# Fitting an antibody to a MaoC dehydratase-like protein

A surface of strands and loops poses a particular chemical problem: exposed backbone groups and charged side chains give up their water when a binder arrives, and they need suitable partners in return. Here that surface belongs to a MaoC dehydratase-like protein from Actinophytocola, possibly just one domain of it, and the binder is an antibody Fv. All structures and binding effects are computed estimates that still await experimental testing.

Target sequence: MENLPELRLRPDLLDTVRYAAAMWEFQLLHFDHERARVEGLERSIVQGPLLGTYLARVLAPAGEVEHLEWRNHAVVPVGTDLVCGGTVDPETGAADVWIRNGDGTTVVTGSARVRS

Starting design: VH: EVQLQESGPSLVKPSQTLSLTCSVTGDSVAYYDRSWIRKFPGNKLEYMGYIDFRGDAEYHPSLKSRISITRDTSKNQHYLQLSSVTTEDTATYYCANYDLNYWGEGTLVTVSA VL: DIVLTQSPATLSVTPGDSVSLSCRASQSVRKNLHWYQQKSHESPRLLIKYTTESLSGIPSRFSGSGSGTDFTLSINSVETEDFGMYFCQQSKSEPYTFGGGTKLEIK

Modelled complex:
């Protein structure tokens, strides 16, 4: 098992708007803090699939991603500092990936297979 | 700082339902998955299950027929119910966050006739 | 269920000794193995996550190694506050499981 290079990010409102525009999915709770408060959240949140793209970026140095699945274990408010990382088995291409917030709490876990 | 505190009865009779509350301060049960763990006499730890931030629960298969984990986001609390208890359910019960880096103080629940 | 077997069950040492605690998994957990310390009358404390990653505030004398099925927690120069129980835990597959523990006690 080898460590993947860490990826450090701080998604902002622009990132959520760019994701929504790219995917043609516009839910106000991702880029309107007042709508998030109506939904019971303190702030707008980062889209779950956008977090998934960060896992793909972590895996890219290891090879072509053949399979990636993940679970979100937390809401990620816009502006949260994130650290993304993981490990890969170079013999099988099996990988474990994760995203942590500034407190070190795991907010996303995932598993993948890469082909080098 | 994140703090978790368990509360509930310390003595439960066999066949009854064990009910515990975890009160959370410093973060929100609406934002994070929450876990329940128990420690039996003899230092055996068992991961009982979790409730995710959306409110969906997952359980240890051996407990699935008699466990329920729920939450109340307005009170920032989550709950454990374990039905049909026996003396074998005597343990110290902990609540924790999903990745187990924040734990409550634990509460001993004795199941005795 | 993935079974974690810890050895030895009890390890008696003098402060200043260096020790290794073993955890063996019944099937590969890759790097998804975590170590906890629990002292009397306290809740478990996470020391090492994902085999080698120390939590903030954990003394540098604690280190983890291994992968797959064989894992080690090393304590270099044991201090008096280190005595207590040590557990490994896997997060590779549900249900997540703990080892039976190793008691570190004063000789």
């Amino acid at each position: 098992m080898e460590n993947l290079p860490e990826l450090r990010l701080r998604p902002d409102l622009l990132d959520t708007v760019r994701y929504a525009a790219a995917m043609w999915e516009f839910q106000l709770l991702h880029f309107d803090h007042e709508r998030a408060r109506v939904e019971g959240l303190e702030r707008s949140i980062v889209q779950g699939p956008l977090l998934g793209t960060y896992l793909a970026r972590v895996l890219a140095p290891a090879g072509e991603v053949e399979h990636l699945e993940w679970r979100n274990h937390a809401v990620v408010p816009v502006g949260t500092d994130l650290v993304c990382g993981g490990t890969v088995d170079p013999e099988t291409g099996a990988a474990d990936v994760w995203i942590r917030n500034g407190d070190g709490t795991t907010v996303v876990t995932g598993s993948a297979r890469v082909r080098s | 700082e994140v703090q978790l505190q368990e509360s509930g009865p310390s003595l439960v009779k066999p066949s009854q339902t064990l009910s515990l509350t975890c009160s959370v301060t410093g973060d929100s049960v609406a934002y994070y998955d929450r876990s329940w763990i128990r420690k039996f006499p003899g230092n055996k730890l068992e991961y009982m299950g979790y409730i995710d931030f959306r409110g969906d629960a997952e359980y240890h298969p051996s407990l699935k027929s008699r466990i329920s984990i729920t939450r109340d986001t307005s009170k920032n609390q989550h709950y454990l119910q374990l039905s049909s208890v026996t003396t074998e359910d005597t343990a110290t019960y902990y609540c924790a966050n999903y990745d187990l880096n924040y734990w409550g103080e634990g509460t001993l629940v004795t199941v005795s006739a | 269920d993935i079974v974690l077997t810890q050895s030895p069950a009890t390890l008696s040492v003098t402060p200043g000794d260096s020790v290794s605690l073993s955890c063996r998994a019944s099937q590969s957990v890759r790097k998804n193995l975590h170590w906890y310390q629990q002292k009397s009358h306290e809740s478990p404390r996470l020391l090492i996550k994902y085999t080698t990653e120390s939590l903030s505030g954990i003394p540098s004398r604690f280190s983890g190694s291994g992968s797959g099925t064989d894992f080690t927690l090393s304590i270099n120069s044991v201090e008096t506050e280190d005595f207590g129980m040590y557990f490994c835990q896997q997060s590779k597959s549900e249900p997540y499981t703990f080892g039976g523990g190793t008691k570190l006690e004063i000789k």

Numbering runs sequentially along each chain rather than following an antibody scheme. In the starting model, VH lies against target residues R71 to V75 and reaches the loop around T105, while VL meets target M1, R71, D96 and R100. Each trial modifies the current lead, the best design so far.

## Trial 1: VH Y31E and VL K49R

VH Y31, in CDR-H1, rests on target L41 and V75, hydrogen-bonds to the E42 backbone and pairs backbones with V75. VL K49, in the framework, hydrogen-bonds to the target G104 backbone near the like-charged R100. With both replacements in place, the target is predicted to be engaged better than by the starting design, and this becomes the current lead.

VH E31 keeps the V75 contacts but gives up L41 and E42. VL R49 keeps the G104 bond and now lies against target R100, plausibly because flat guanidinium groups can stack despite their charge. Neither replacement can be credited alone.

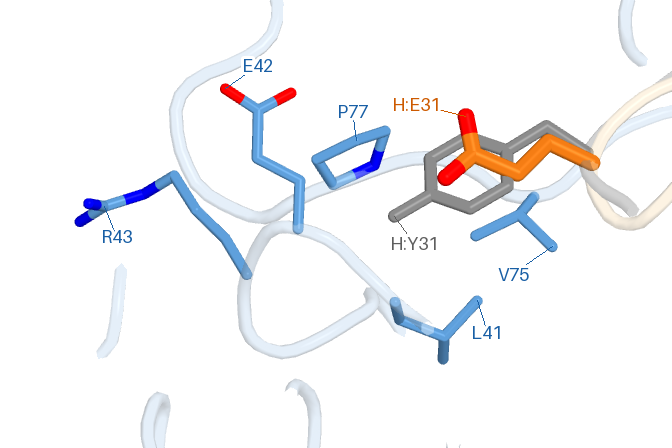
VH Y31E near target L41, E42, R43, V75 and P77, with the old side chain gray, the new one orange and target residues blue. Throughout, dashed lines are the polar contacts of just the one model drawn; only those that persist from model to model count as bonds in the text.

## Trial 2: VL N32Y

VL N32, in CDR-L1, hydrogen-bonds to target D96. Against the current lead, the tyrosine variant computes as far worse.

VL Y32 still bonds to D96 and adds packing there, but VH D99 loses a hydrogen bond to target T106. The larger ring may shift how the whole Fv sits, so asparagine stays.

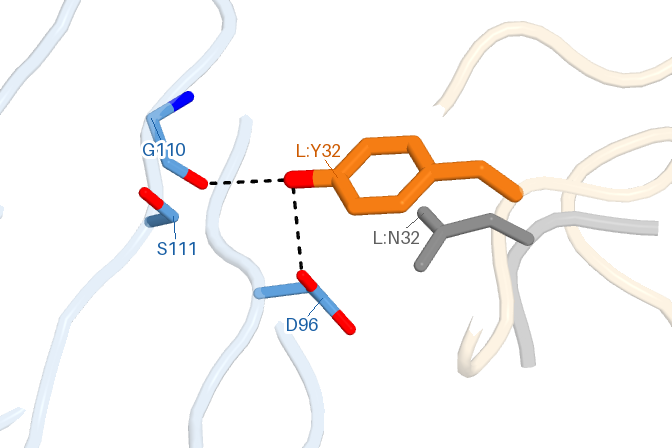
VL N32Y near target D96, G110 and S111.

## Trial 3: VL R49Y

VL R49 lies against target R100 and bonds to the G104 backbone. In the model, the R49Y variant looks like a worse binder than the current lead.

Tyrosine removes a like-charge pairing and still touches R100, but the bond from this position to G104 disappears, as does the salt bridge from VL E53 to target R100. VH N101 gains bonds to target G104 and T105, and VH E31 reaches target L41, apparently without making up the loss. Arginine stays.

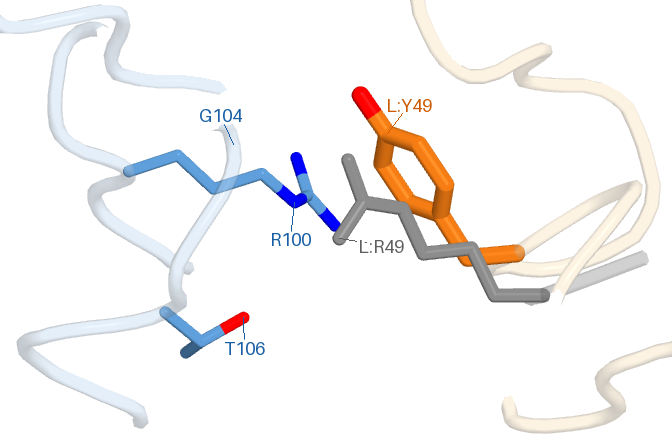
VL R49Y near target R100, G104 and T106.

## Trial 4: VH Y32W

VH Y32, in CDR-H1, sits against target A74 and T105 and hydrogen-bonds to target N101. The sequence containing Y32W is predicted to bind more loosely than the current lead, so it is set aside.

Tryptophan extends the packing to target V107 but loses the N101 bond, and VH D99 loses its hold on target T106. The added bulk probably costs more in polar contacts than it returns in buried surface.

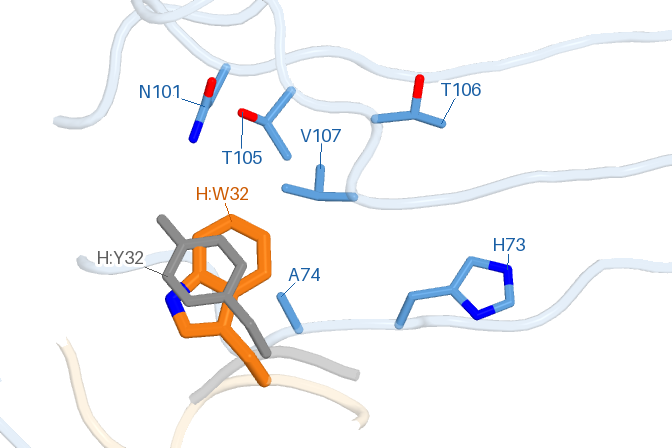
VH Y32W near target H73, A74, N101, T105, T106 and V107.

## Trial 5: VH D33Y and VL E94D

VH D33, in CDR-H1, touches target H73 and hydrogen-bonds to it through both backbone and side chain. VL E94, in CDR-L3, forms a salt bridge with target R71. Together, the replacements render the modelled binder far less sticky than the current lead, and neither is kept.

VL D94 preserves the salt bridge. VH Y33 spreads over target N72, H73 and A74, keeping the backbone pairing but losing the side-chain bond. Nearby, VH Y98 takes over the bond to target R71 from VH Y50, and VH F53 leaves target N72 and H73. This suggests crowding, although the pair alone cannot identify the cause.

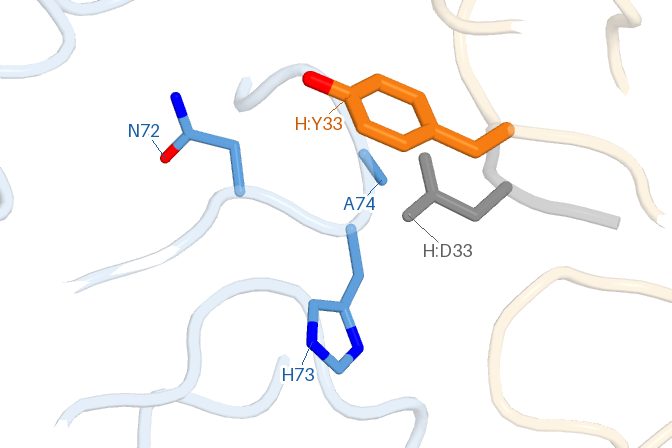
VH D33Y near target N72, H73 and A74.

## Trial 6: VH D33Y

Here only VH D33, the partner of target H73, changes. Binding is expected to fall far below that of the current lead.

The model finds no reliable placement for this variant, so there are no new contacts to interpret. Tyrosine alone is enough to cause a large predicted loss, and it could account for the previous trial too. Aspartate stays.

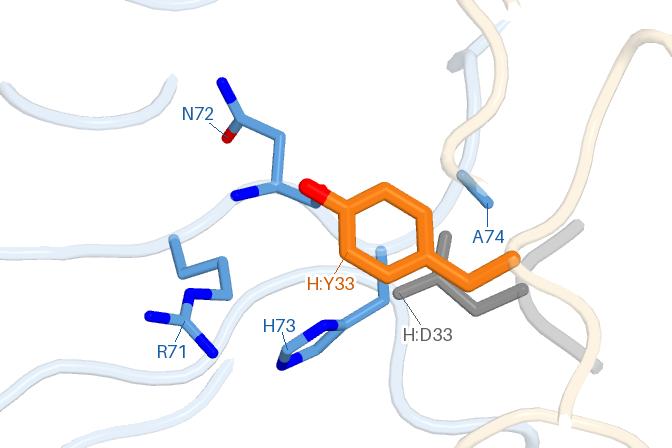
VH D33Y near target R71, N72, H73 and A74.

## Trial 7: VH Y98N

VH Y98, in CDR-H3, leans on target H73. With Y98N in place, the target is predicted to be engaged less well than by the current lead.

Asparagine still touches H73 and even adds a hydrogen bond to the target T106 backbone. A broad aromatic ring likely covers the histidine better than a small amide can, so tyrosine stays.

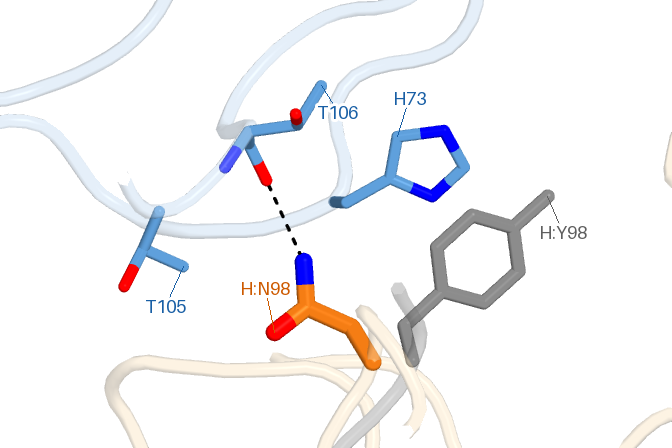
VH Y98N near target H73, T105 and T106.

## Trial 8: VH D33N and VH E58D

VH D33 bonds to target H73, while VH E58, in CDR-H2, only grazes target R71. Compared with the current lead, the pair computes as far worse and is dropped.

Both new residues keep the same kinds of contact, but VH D99 loses a bond to target T106 and VL R49 no longer rests on target R100. Target H73 may favor a charged carboxylate over a neutral amide, though the two replacements cannot be separated here.

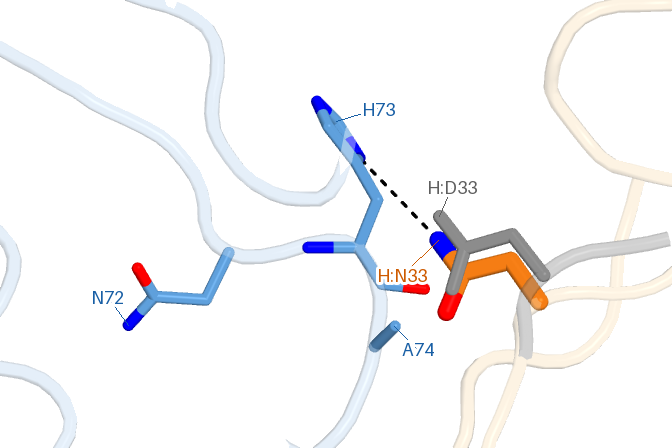
VH D33N near target N72, H73 and A74.

## Trial 9: VL Y50R

VL Y50, in CDR-L2, lies on target W98 and R100. The Y50R variant looks like a better binder in the model and becomes the current lead.

Arginine keeps the W98 contact and reaches target T87 with a new hydrogen bond. That bond, perhaps with a cation–π attraction to the tryptophan ring, seems to outweigh placing another positive charge near target R100.

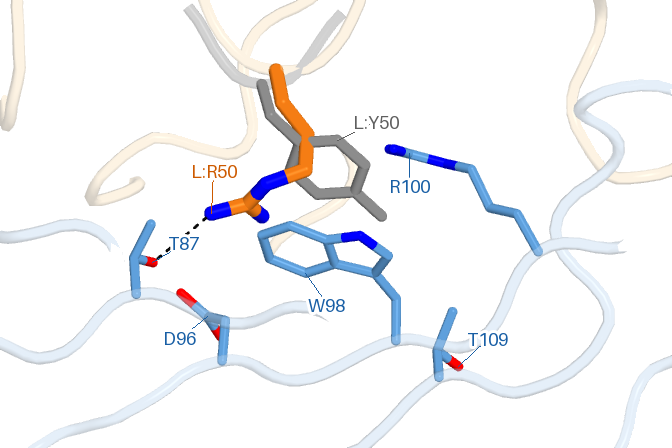
VL Y50R near target T87, D96, W98, R100 and T109.

## Trial 10: VL R30L

VL R30, in CDR-L1, touches target M1 and forms a salt bridge with D96. The sequence containing R30L is predicted to bind about as tightly as the current lead, which stands.

Leucine trades the salt bridge for nonpolar contact with target A94, while keeping M1. The ion pair may be worth little once the cost of shedding water is paid.

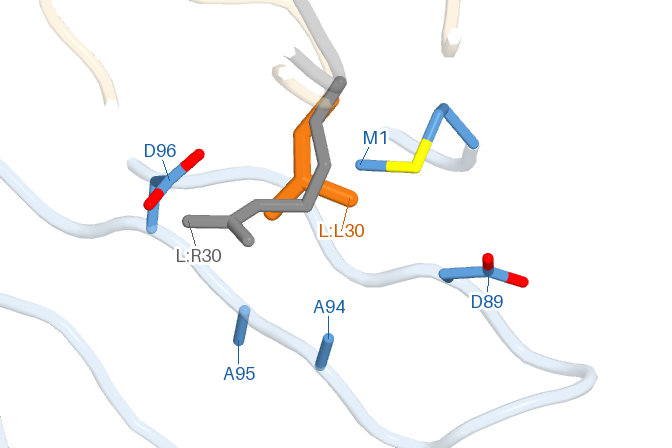
VL R30L near target M1, D89, A94, A95 and D96.

## Trial 11: VH R34W

VH R34, in CDR-H1, has no persistent contact with the target. R34W renders the modelled binder stickier, and this variant becomes the current lead.

Tryptophan makes no lasting target contact either, so the contacts do not explain the gain. It might support the neighboring binding residues from within the Fv, but that is conjecture.

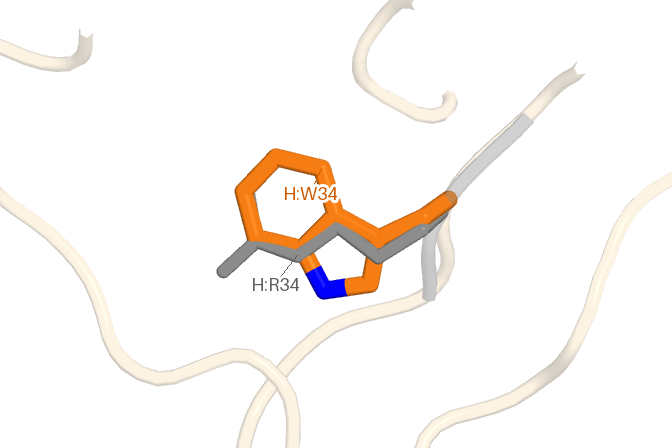
VH R34W, with no target residue close enough to be drawn.

## Trial 12: VH F53W

VH F53, in CDR-H2, covers target N72 through V75. With tryptophan here, binding is expected to decrease relative to the current lead.

VH W53 still covers target H73 to V75 but exchanges packing on N72 for a hydrogen bond to its backbone. The larger ring may fit this stretch less comfortably, and phenylalanine stays.

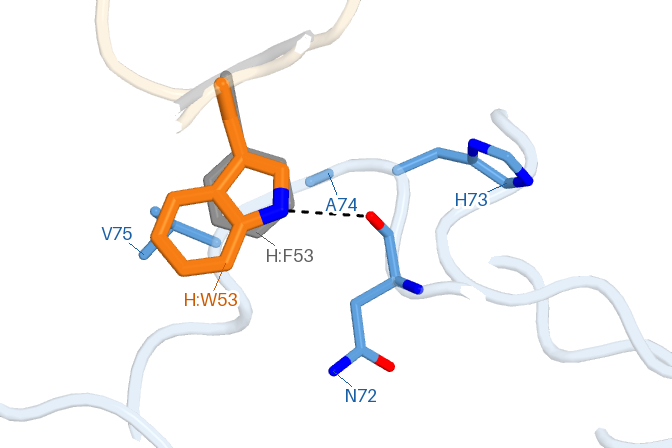
VH F53W near target N72, H73, A74 and V75.

## Trial 13: VH A30S

VH A30, in CDR-H1, just brushes target V75. With A30S in place, the target is predicted to be engaged about as well as by the current lead.

Serine is equally peripheral, and its hydroxyl finds no target partner, which likely explains the tie. Alanine stays.

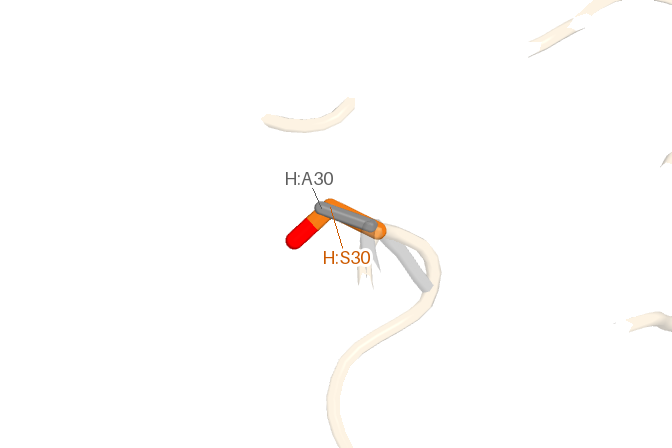
VH A30S, with no target residue close enough to be drawn.

## Trial 14: VH E58I

VH E58 makes only glancing contact with target R71. Against the current lead, E58I computes as roughly equivalent and is not adopted.

Isoleucine remains just as marginal. The charge here appears dispensable, which points suspicion in trial 8 toward VH D33N without proving it.

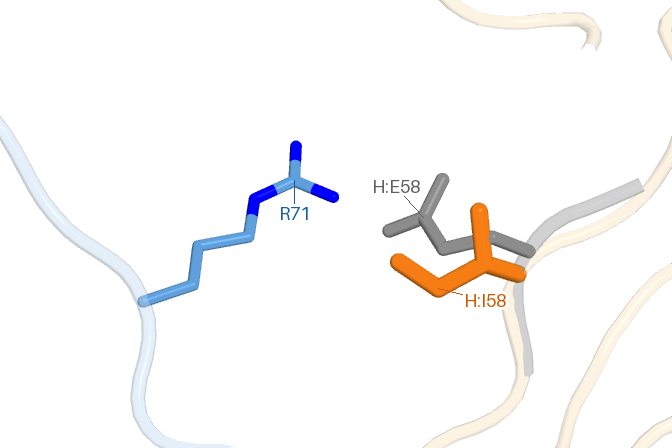
VH E58I near target R71.

## Trial 15: VH F53I

VH F53 lies across target N72, H73, A74 and V75. In the model, the F53I variant looks like neither a better nor a worse binder, so the current lead stands.

Isoleucine loses H73 but keeps the rest. Taken with the tryptophan result, this suggests that a moderately sized hydrophobic group suffices, aromatic or not.

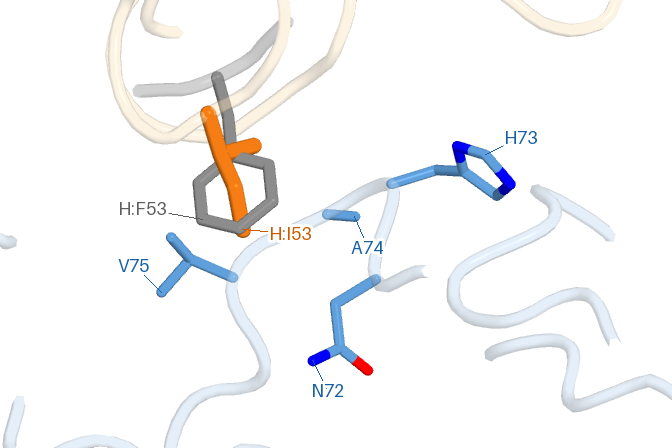
VH F53I near target N72, H73, A74 and V75.

## Trial 16: VL R30H

VL R30 contacts target M1 and pairs its charge with D96. The sequence containing R30H is predicted to bind with essentially unchanged tightness, and the current lead keeps its arginine.

Histidine touches both residues and hydrogen-bonds to D96. As with leucine, losing the salt bridge seems tolerable when other contacts replace it.

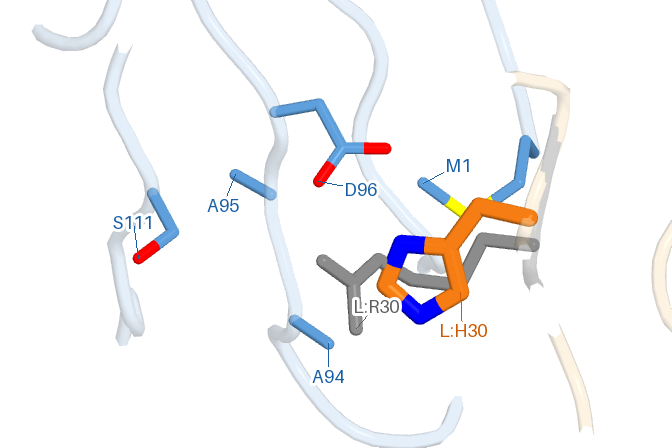
VL R30H near target M1, A94, A95, D96 and S111.

## Trial 17: VH Y98Q and VL R49E

VH Y98 rests on target H73, and VL R49 meets target R100 and the G104 backbone. Together, these replacements render the modelled binder less sticky than the current lead and are not kept.

VH Q98 still touches H73. VL E49 gains a salt bridge with target R100 but loses the G104 bond, and VL R50 no longer sits close to R100. The charges look better matched, yet the lost ring, the lost backbone bond or both may matter more.

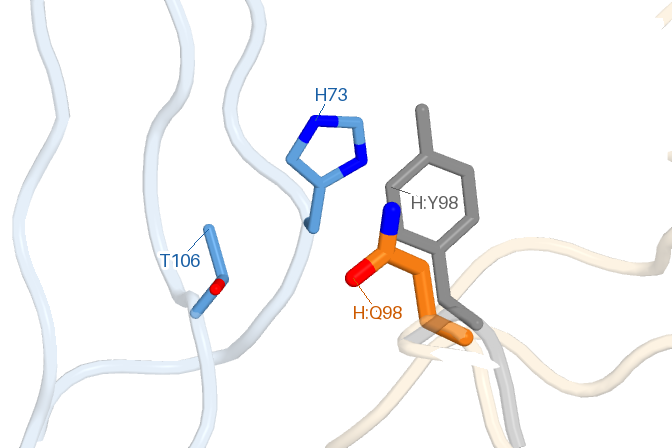
VH Y98Q near target H73 and T106.

## The resulting design

The best design comes from trial 11 and carries VH Y31E and R34W with VL K49R and Y50R. It is predicted to bind far better than the start, with a confidently modelled interface.

Final sequence: VH: EVQLQESGPSLVKPSQTLSLTCSVTGDSVAEYDWSWIRKFPGNKLEYMGYIDFRGDAEYHPSLKSRISITRDTSKNQHYLQLSSVTTEDTATYYCANYDLNYWGEGTLVTVSA VL: DIVLTQSPATLSVTPGDSVSLSCRASQSVRKNLHWYQQKSHESPRLLIRRTTESLSGIPSRFSGSGSGTDFTLSINSVETEDFGMYFCQQSKSEPYTFGGGTKLEIK

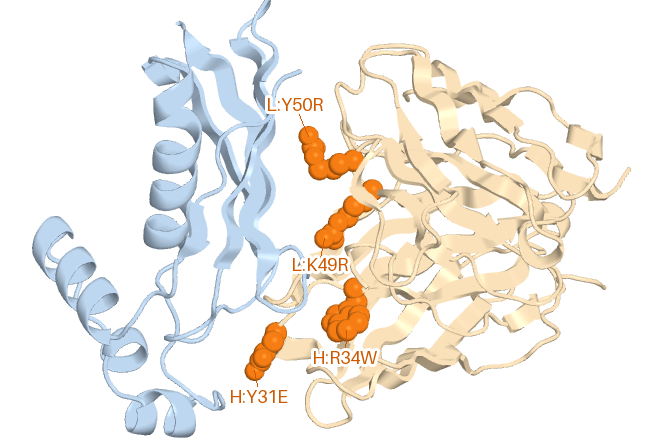
The final complex, with the target pale blue, the binder pale orange and side chains that differ from the start as orange spheres.

## What this target wants from a binder

Around target H73, the predictions favor aspartate at VH 33, an aromatic ring at VH 98 and a medium-sized hydrophobic residue at VH 53. VH Y32 links target A74, N101 and T105, while VH D99 holds T106. VH 31 pairs backbones with target V75, and VH Y50 and VL E94 attend to target R71.

On the VL side, they favor compact asparagine at 32 for target D96, and arginines at 49 and 50 that reach target G104, T87 and W98, with VL E53 balancing target R100. Tryptophan is favored at VH 34 for reasons that remain unclear. VH 30, VH 58 and VL 30 tolerate the replacements tried.

The predictions argue against larger side chains at VH 32, VH 33, VH 53 and VL 32, and against trading the VH 98 ring for a small amide. They also caution against judging a replacement by one new bond or one relieved charge clash, since either can accompany a weaker modelled interface.